The target is an archaeal Lrp/AsnC family transcriptional regulator, or possibly one domain of it.

Target sequence: MVDKKSAEIDRSDIEEAMKSYYQDEPVKALIGLKVDTKYTDEIAKAVSLYENIVDVYLVTGDMDLLLKGYFENFKVLKDFLVKEVPKITGVKETKTMQVVTTFKEDGKVIDI

Starting nanobody, numbered sequentially along the chain: EVQLVESGGGLVQAGGSLRLSCVASGIDIDDLPMAWYRQPPGNERDWVATIRGDRSLYADSVKGRFTVSRDNAKNTLYLQMNSLEPEDTATYYCWDYKTGIWGQGTLVTVSS

Co-folded model of the target and the binder:
Amino acid sequence: MVDKKSAEIDRSDIEEAMKSYYQDEPVKALIGLKVDTKYTDEIAKAVSLYENIVDVYLVTGDMDLLLKGYFENFKVLKDFLVKEVPKITGVKETKTMQVVTTFKEDGKVIDI
Amino acid sequence: EVQLVESGGGLVQAGGSLRLSCVASGIDIDDLPMAWYRQPPGNERDWVATIRGDRSLYADSVKGRFTVSRDNAKNTLYLQMNSLEPEDTATYYCWDYKTGIWGQGTLVTVSS
């Protein structure tokens, strides 16, 4: 019937668009690093050499360093965490928070 | 076993130039962050420069005068030092971010 063909086309088109959208969507992430304190400065210098990393902060709380990064897509973020970070001694733990919406940044209201 | 061996130090007059080498063995330095540090006589070890890929960072005191580079085929890190000043007198060390291993150092003495 017409409904079956229409549903297949609509569902397939939506699934392909969602898959391409999420896989190709740029990712903004906040990445907390827990580090061996004897390597804090060294780690901060090393991660600062990655173009995807735009900010690096020494912070208080559960994490030691907080990075802000922009990644072309989720695979690039994953590769940073899985392939690049292990090249740096003293990183004990990572916690990644993907940014869903930016309401205000650098003193400027962006999304109302 | 990972080893880093620095060479190229020596006595040079102020305004002169010197090129240090750090040969790595037991590790492939391709695509690894690497650094130069120096320890002036009677002082703590100071960061000089860090390199990863085509990107580098320099301490303010050496910016514009020193250049860090590497030859991946020779597994060697370099430090080109120009416009040397007596304050650059130190033992220079290379450092590998992945292993946290230091070299033995090479002494640079800059006379006035």
């Amino acid at each position: 019937m017409v409904d079956k063909k229409s549903a297949e086309i609509d569902r397939s088109d939506i699934e392909e668009a969602m898959k391409s959208y999420y896989q190709d969507e740029p990712v903004k992430a906040l990445i907390g690093l827990k580090v061996d304190t004897k390597y804090t400065d060294e780690i901060a210098k090393a991660v600062s050499l990655y173009e995807n990393i735009v900010d690096v902060y020494l912070v208080t709380g559960d994490m030691d360093l907080l990075l802000k990064g922009y990644f072309e897509n989720f695979k690039v973020l994953k590769d940073f965490l899985v392939k690049e970070v292990p090249k740096i001694t003293g990183v004990k733990e990572t916690k990644t928070m993907q940014v869903v919406t930016t309401f205000k940044e650098d003193g400027k209201v962006i999304d109302i | 076993e990972v080893q880093l061996v620095e060479s190229g130090g020596g006595l040079v007059q102020a305004g002169g130039s010197l090129r240090l080498s750090c040969v790595a063995s037991g590790i492939d330095i391709d695509d690894l962050p690497m650094a130069w540090y120096r320890q002036p006589p009677g002082n703590e070890r100071d960061w000089v420069a860090t390199i990863r890929g085509d990107r580098s960072l320099y301490a303010d005191s050496v910016k514009g005068r020193f250049t860090v580079s590497r030859d991946n085929a020779k597994n060697t890190l370099y430090l080109q030092m120009n416009s040397l000043e007596p304050e650059d007198t130190a033992t220079y060390y290379c450092w590998d971010y992945k292993t946290g291993i230091w070299g033995q150092g090479t002494l640079v003495t800059v006379s006035s």

All structures and effects described here are computed, with each outcome judged from the modelled interface rather than measured.

L57Y, in the binder's CDR2, is predicted to diminish binding. Neither the starting design nor this mutant docks reliably, so contacts cannot explain the result. The starting sequence remains the working design.

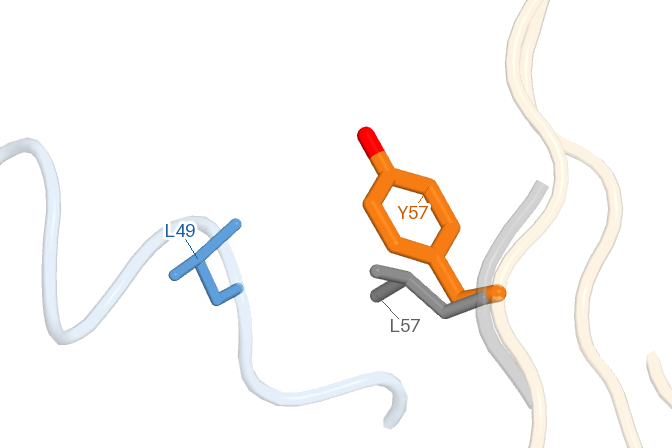
L57Y near target Leu49, with the old binder laid onto the new pose; in close-ups the old side chain is gray, the new one orange and target residues blue. These views use one predicted model apiece and draw its polar contacts as dashes; the text follows the consensus of the predictions, so the two can differ.

R52L+G100N, spanning CDR2 and CDR3, is also predicted to diminish binding. The pair removes a positive charge and replaces a flexible glycine with a polar residue. The binder's placement stays uncertain, and neither change is kept.

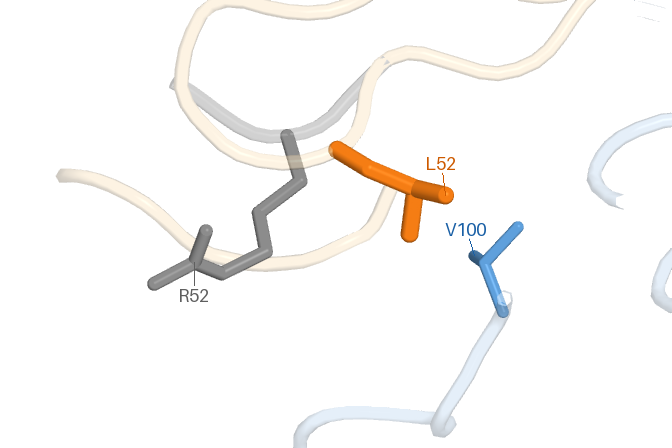
R52L near target Val100, with the old binder laid onto the new pose.

For L57Y+Y97L, the prediction is again diminished binding. This mutant adds an aromatic ring to CDR2 and removes one from CDR3. With no dependable model of the complex, the role of Y97L is unclear, and both changes are dropped.

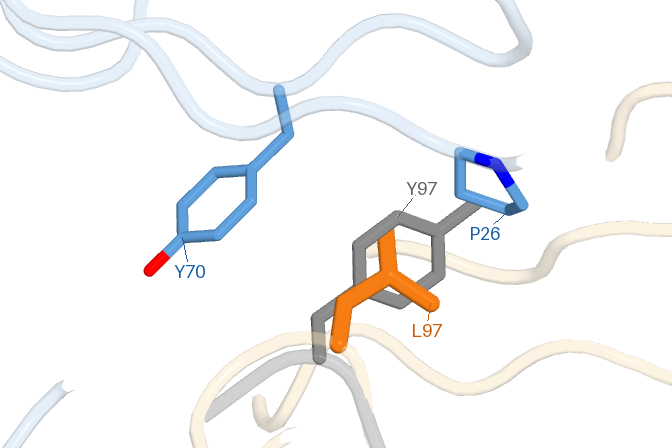
Y97L near target Pro26 and Tyr70, with the old binder laid onto the new pose.

I51V+G100A is predicted to boost binding greatly. The binder now adopts a well-defined pose, with its CDR3 Ala100 against target Tyr39 and Thr89 and its CDR2 Val51 just grazing target Leu49. Alanine adds a small nonpolar surface and restricts the backbone, which may help settle CDR3, but the two changes cannot be credited separately. This mutant becomes the working design.

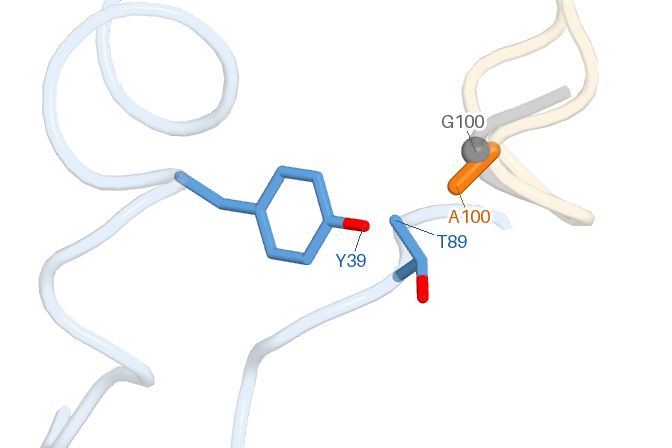
G100A with target Tyr39 and Thr89.

W95L, in CDR3, is predicted to diminish binding and is not kept. Binder Trp95 lies against target Tyr39, Glu42 and Thr89, whereas leucine only brushes Glu42. The hydrogen bond from the binder's framework Tyr37 to target Glu42 also disappears, and binder Leu57 shifts from target Lys45 to Ser48. Gains elsewhere, including a salt bridge from binder Asp31 to target Lys87, do not compensate. The broad indole ring probably fills space that leucine cannot.

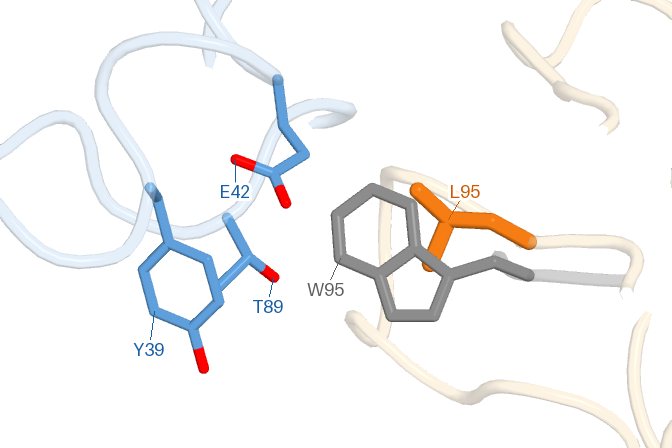
W95L with target Tyr39, Glu42 and Thr89.

A large drop in predicted binding follows L57F+K98D. In the working design, binder Leu57 rests on target Lys45 and Leu49, while binder Lys98 lies against target Lys87 and shares a backbone hydrogen bond with it. The mutant has no reliable pose. A rigid ring may fit poorly at 57, or aspartate may disturb the backbone pairing at 98, but the pair does not distinguish these possibilities. Both changes are discarded.

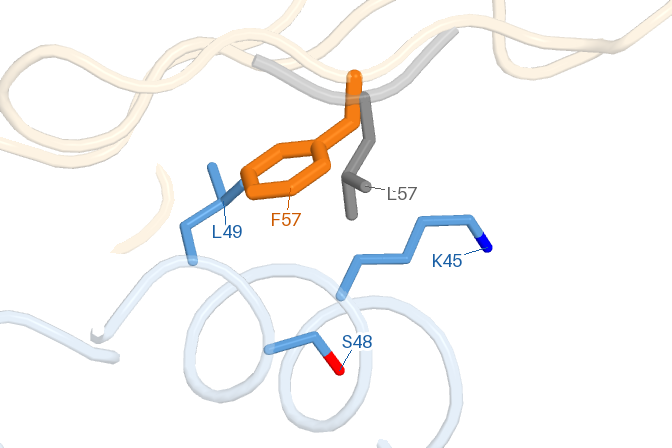
L57F with target Lys45, Ser48 and Leu49, the mutant laid onto the earlier design's pose.

R55F, in CDR2, leaves predicted binding about the same. Binder Arg55 touches target Leu49 and hydrogen-bonds to its backbone; phenylalanine gives up that bond but covers both Leu49 and Glu51. Binder Arg52 takes over the backbone bond while losing its salt bridge to target Glu84. These exchanges appear to cancel, and the working design keeps Arg55.

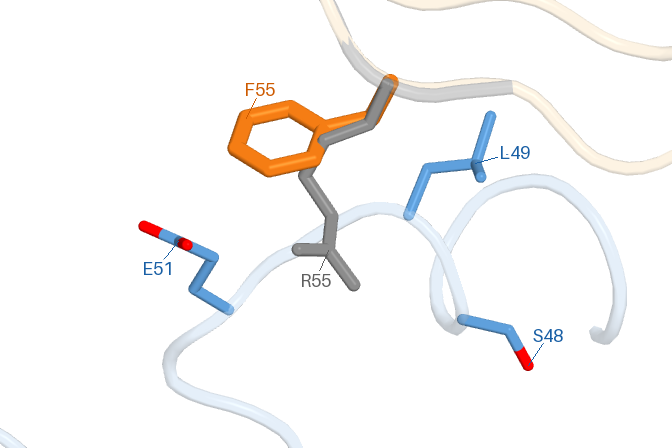
R55F with target Ser48, Leu49 and Glu51.

With K98E, predicted binding is essentially unchanged. Glutamate retains both the backbone hydrogen bond and the packing that binder Lys98 has with target Lys87. Reversing the charge beside a target lysine brings no evident benefit, suggesting that this position works mainly through its backbone. The change is not adopted.

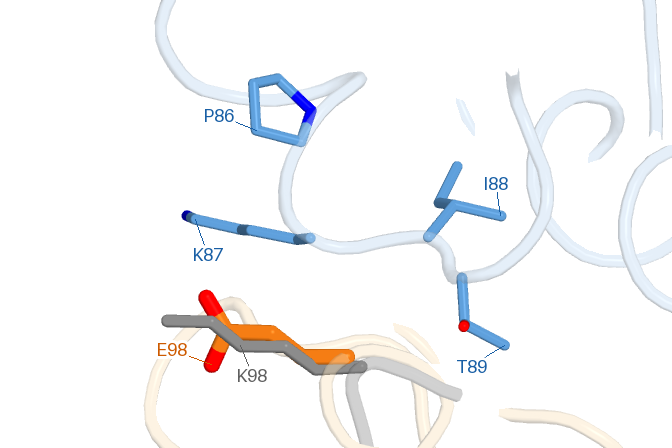
K98E with target Pro86, Lys87, Ile88 and Thr89.

D31W, in CDR1, is predicted to diminish binding sharply. The backbone of binder Asp31 hydrogen-bonds to target Lys87, and with tryptophan here the complex can no longer be modelled with confidence. The bulky ring may crowd this edge of the interface, and it removes a negative charge that suits the nearby lysine. Asp31 stays.

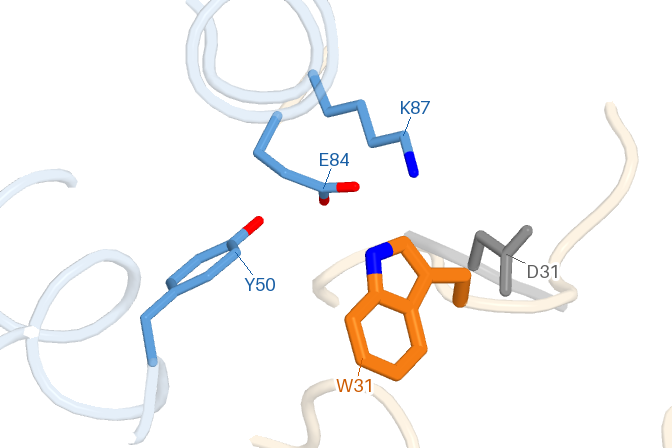
D31W with target Tyr50, Glu84 and Lys87, the mutant laid onto the earlier design's pose.

R52H has little effect on predicted binding. Binder Arg52 lies across target Leu49 and Tyr50, with a hydrogen bond to Tyr50 and a salt bridge to Glu84. Histidine keeps the packing but neither polar interaction. Meanwhile, binder Asp31 forms a salt bridge with target Lys87, and binder Arg55 reaches target Glu51. Arginine's polar contacts therefore seem replaceable when others make up for them. The working design is unchanged.

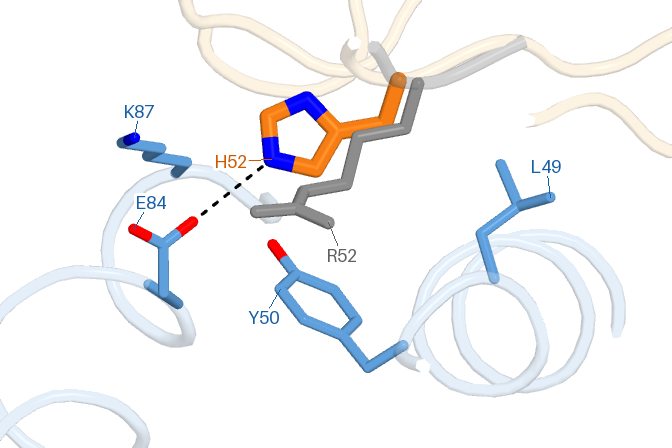
R52H with target Leu49, Tyr50, Glu84 and Lys87.

P33W, in CDR1, is predicted neither to boost nor to diminish binding appreciably. Binder Pro33 contacts only target Ala46. Tryptophan hydrogen-bonds to the Ala46 backbone and extends to target Glu84, Lys87 and Ile88, and the salt bridge from binder Asp31 to Lys87 appears again. However, binder Arg52 loses its contacts with target Leu49 and Tyr50 and sits close to the like-charged Lys87. The large ring seems to gain its contacts at that neighbor's expense, and it is not retained.

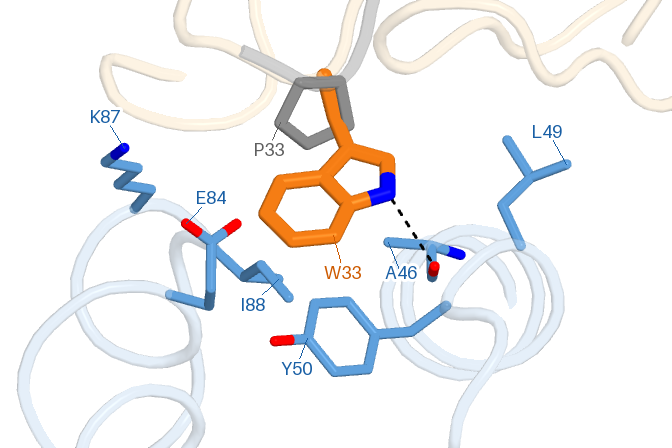
P33W with target Ala46, Leu49, Tyr50, Glu84, Lys87 and Ile88.

V51A is predicted to boost binding and enters the working design. Like valine, binder Ala51 makes only marginal contact with target Leu49. Binder Asp31 gains the salt bridge to target Lys87, but that bridge also occurs in mutants with no predicted gain, so it is not a sufficient explanation. A smaller side chain at 51 may act indirectly, by changing how CDR2 settles against the rest of the binder.

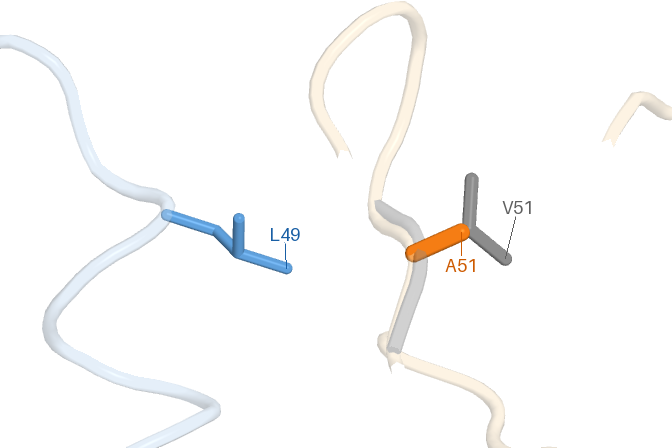
V51A with target Leu49.

The CDR2 change S56Q diminishes predicted binding. Serine and glutamine both sit at the fringe of target Leu49, and binder Arg55 even gains a salt bridge with target Glu51. The contacts do not account for the decline. The working design retains Ser56.

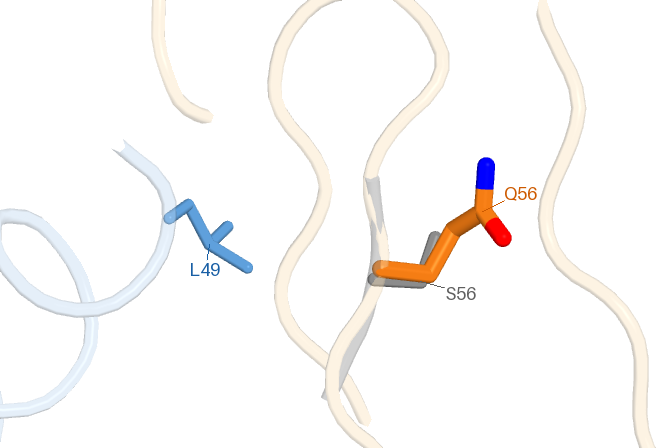
S56Q with target Leu49.

For P33I, the models predict a boost in binding. Isoleucine keeps proline's contact with target Ala46 and adds target Tyr50 and Ile88, while binder Tyr97 gains a hydrogen bond to the backbone of target Glu42. A medium-sized, branched side chain appears to fill this hydrophobic patch without displacing binder Arg52, as tryptophan does. The change is carried forward.

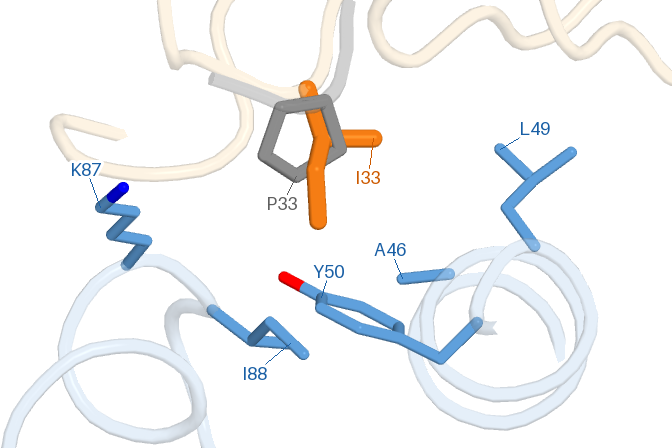
P33I with target Ala46, Leu49, Tyr50, Lys87 and Ile88.

R52K+R55I is predicted to diminish binding. Binder Lys52 still lies on target Leu49 and Tyr50 but lacks arginine's salt bridge to Glu84. Binder Ile55 still covers target Leu49 and Glu51 but lacks the hydrogen bond to the Leu49 backbone. Renewed contact between binder Ala100 and target Tyr39 does not offset these losses. Each arginine could be replaced singly, by other residues, in an earlier working design, so losing both polar interactions together may be the cost here. Neither change is kept.

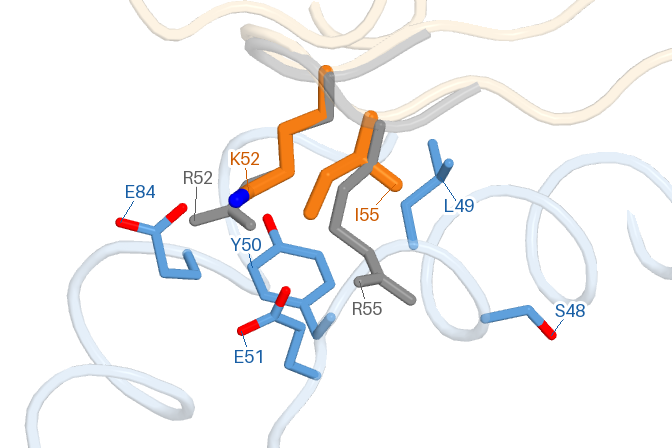
R52K+R55I with target Ser48, Leu49, Tyr50, Glu51 and Glu84.

Predicted binding falls steeply with I33G+R52L, which yields no trustworthy pose. Glycine removes the binder side chain that fills the patch at target Ala46, Tyr50 and Ile88, and leucine cannot reproduce the salt bridge from binder Arg52 to target Glu84. Both original residues touch target Tyr50, so the pair probably undermines one region from two sides, although their separate effects are unknown. The mutant is set aside.

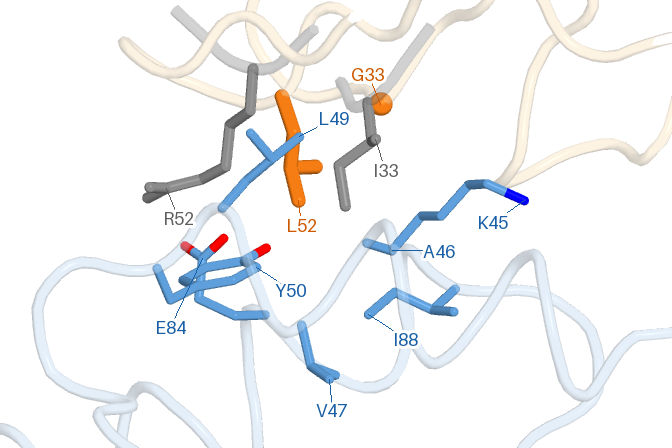
I33G+R52L with target Lys45, Ala46, Val47, Leu49, Tyr50, Glu84 and Ile88, the mutant laid onto the earlier design's pose.

S56D is predicted to diminish binding severely and is not adopted. Although binder Ser56 scarcely reaches target Leu49, aspartate leaves the pose uncertain. So slight a contact does not explain the effect. Since glutamine also fares worse here, the small, neutral serine may help maintain the shape of CDR2.

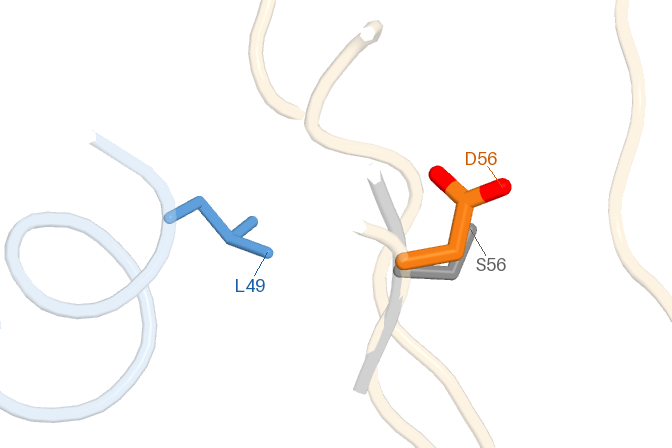
S56D with target Leu49, the mutant laid onto the earlier design's pose.

The best design overall carries P33I+I51A+G100A. Compared with the starting nanobody, it is predicted to boost binding greatly, and its interface is modelled with confidence.

Final sequence: EVQLVESGGGLVQAGGSLRLSCVASGIDIDDLIMAWYRQPPGNERDWVATARGDRSLYADSVKGRFTVSRDNAKNTLYLQMNSLEPEDTATYYCWDYKTAIWGQGTLVTVSS

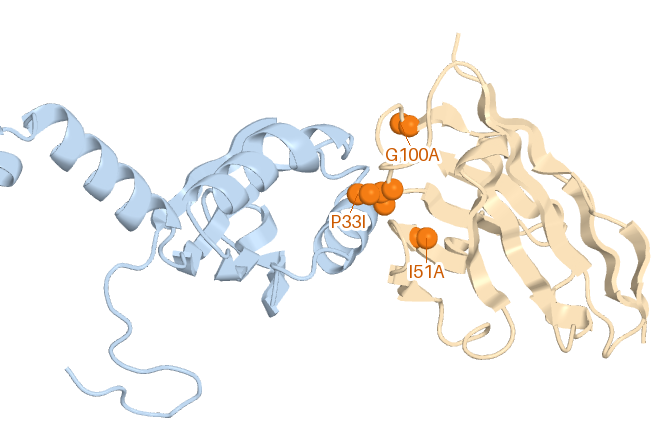
The whole final complex, with the target pale blue, the binder pale orange and the side chains that differ from the start as orange spheres.

On this target, the predictions favor a binder that covers the helical face from Glu42 to Leu49, along with Tyr50 and the stretch from Glu84 to Thr89. Binder position 33 is best served by a medium-sized hydrophobic residue, isoleucine among those tried, against target Ala46, Tyr50 and Ile88. Target Leu49 is surrounded by binder Thr50, Arg52, Arg55 and Leu57, and target Lys45 is covered by binder Leu57 and Trp47. Positions 52 and 55 suit side chains that combine packing with polar contacts, to target Glu84 and the Leu49 backbone respectively, although histidine at 52 or phenylalanine at 55 is tolerated alone.

Around target Glu42, the models favor aromatic binder residues: the large ring of Trp95 for packing, with Tyr37 and Tyr97 supplying hydrogen bonds. The binder backbone at 97 and 98 pairs with target Thr89 and Lys87, and either lysine or glutamate serves at 98. Binder Asp31 and Leu32 also engage target Lys87. Small residues are favored at the margins, with alanine at 51, serine at 56 and, on evidence from a paired change only, alanine at 100.

The predictions argue against tryptophan at 31, leucine at 95, glutamine or aspartate at 56, and giving up the polar contacts of both CDR2 arginines at once. They also disfavor L57F+K98D and I33G+R52L as pairs. Added contacts appear to help only when the neighboring ones survive.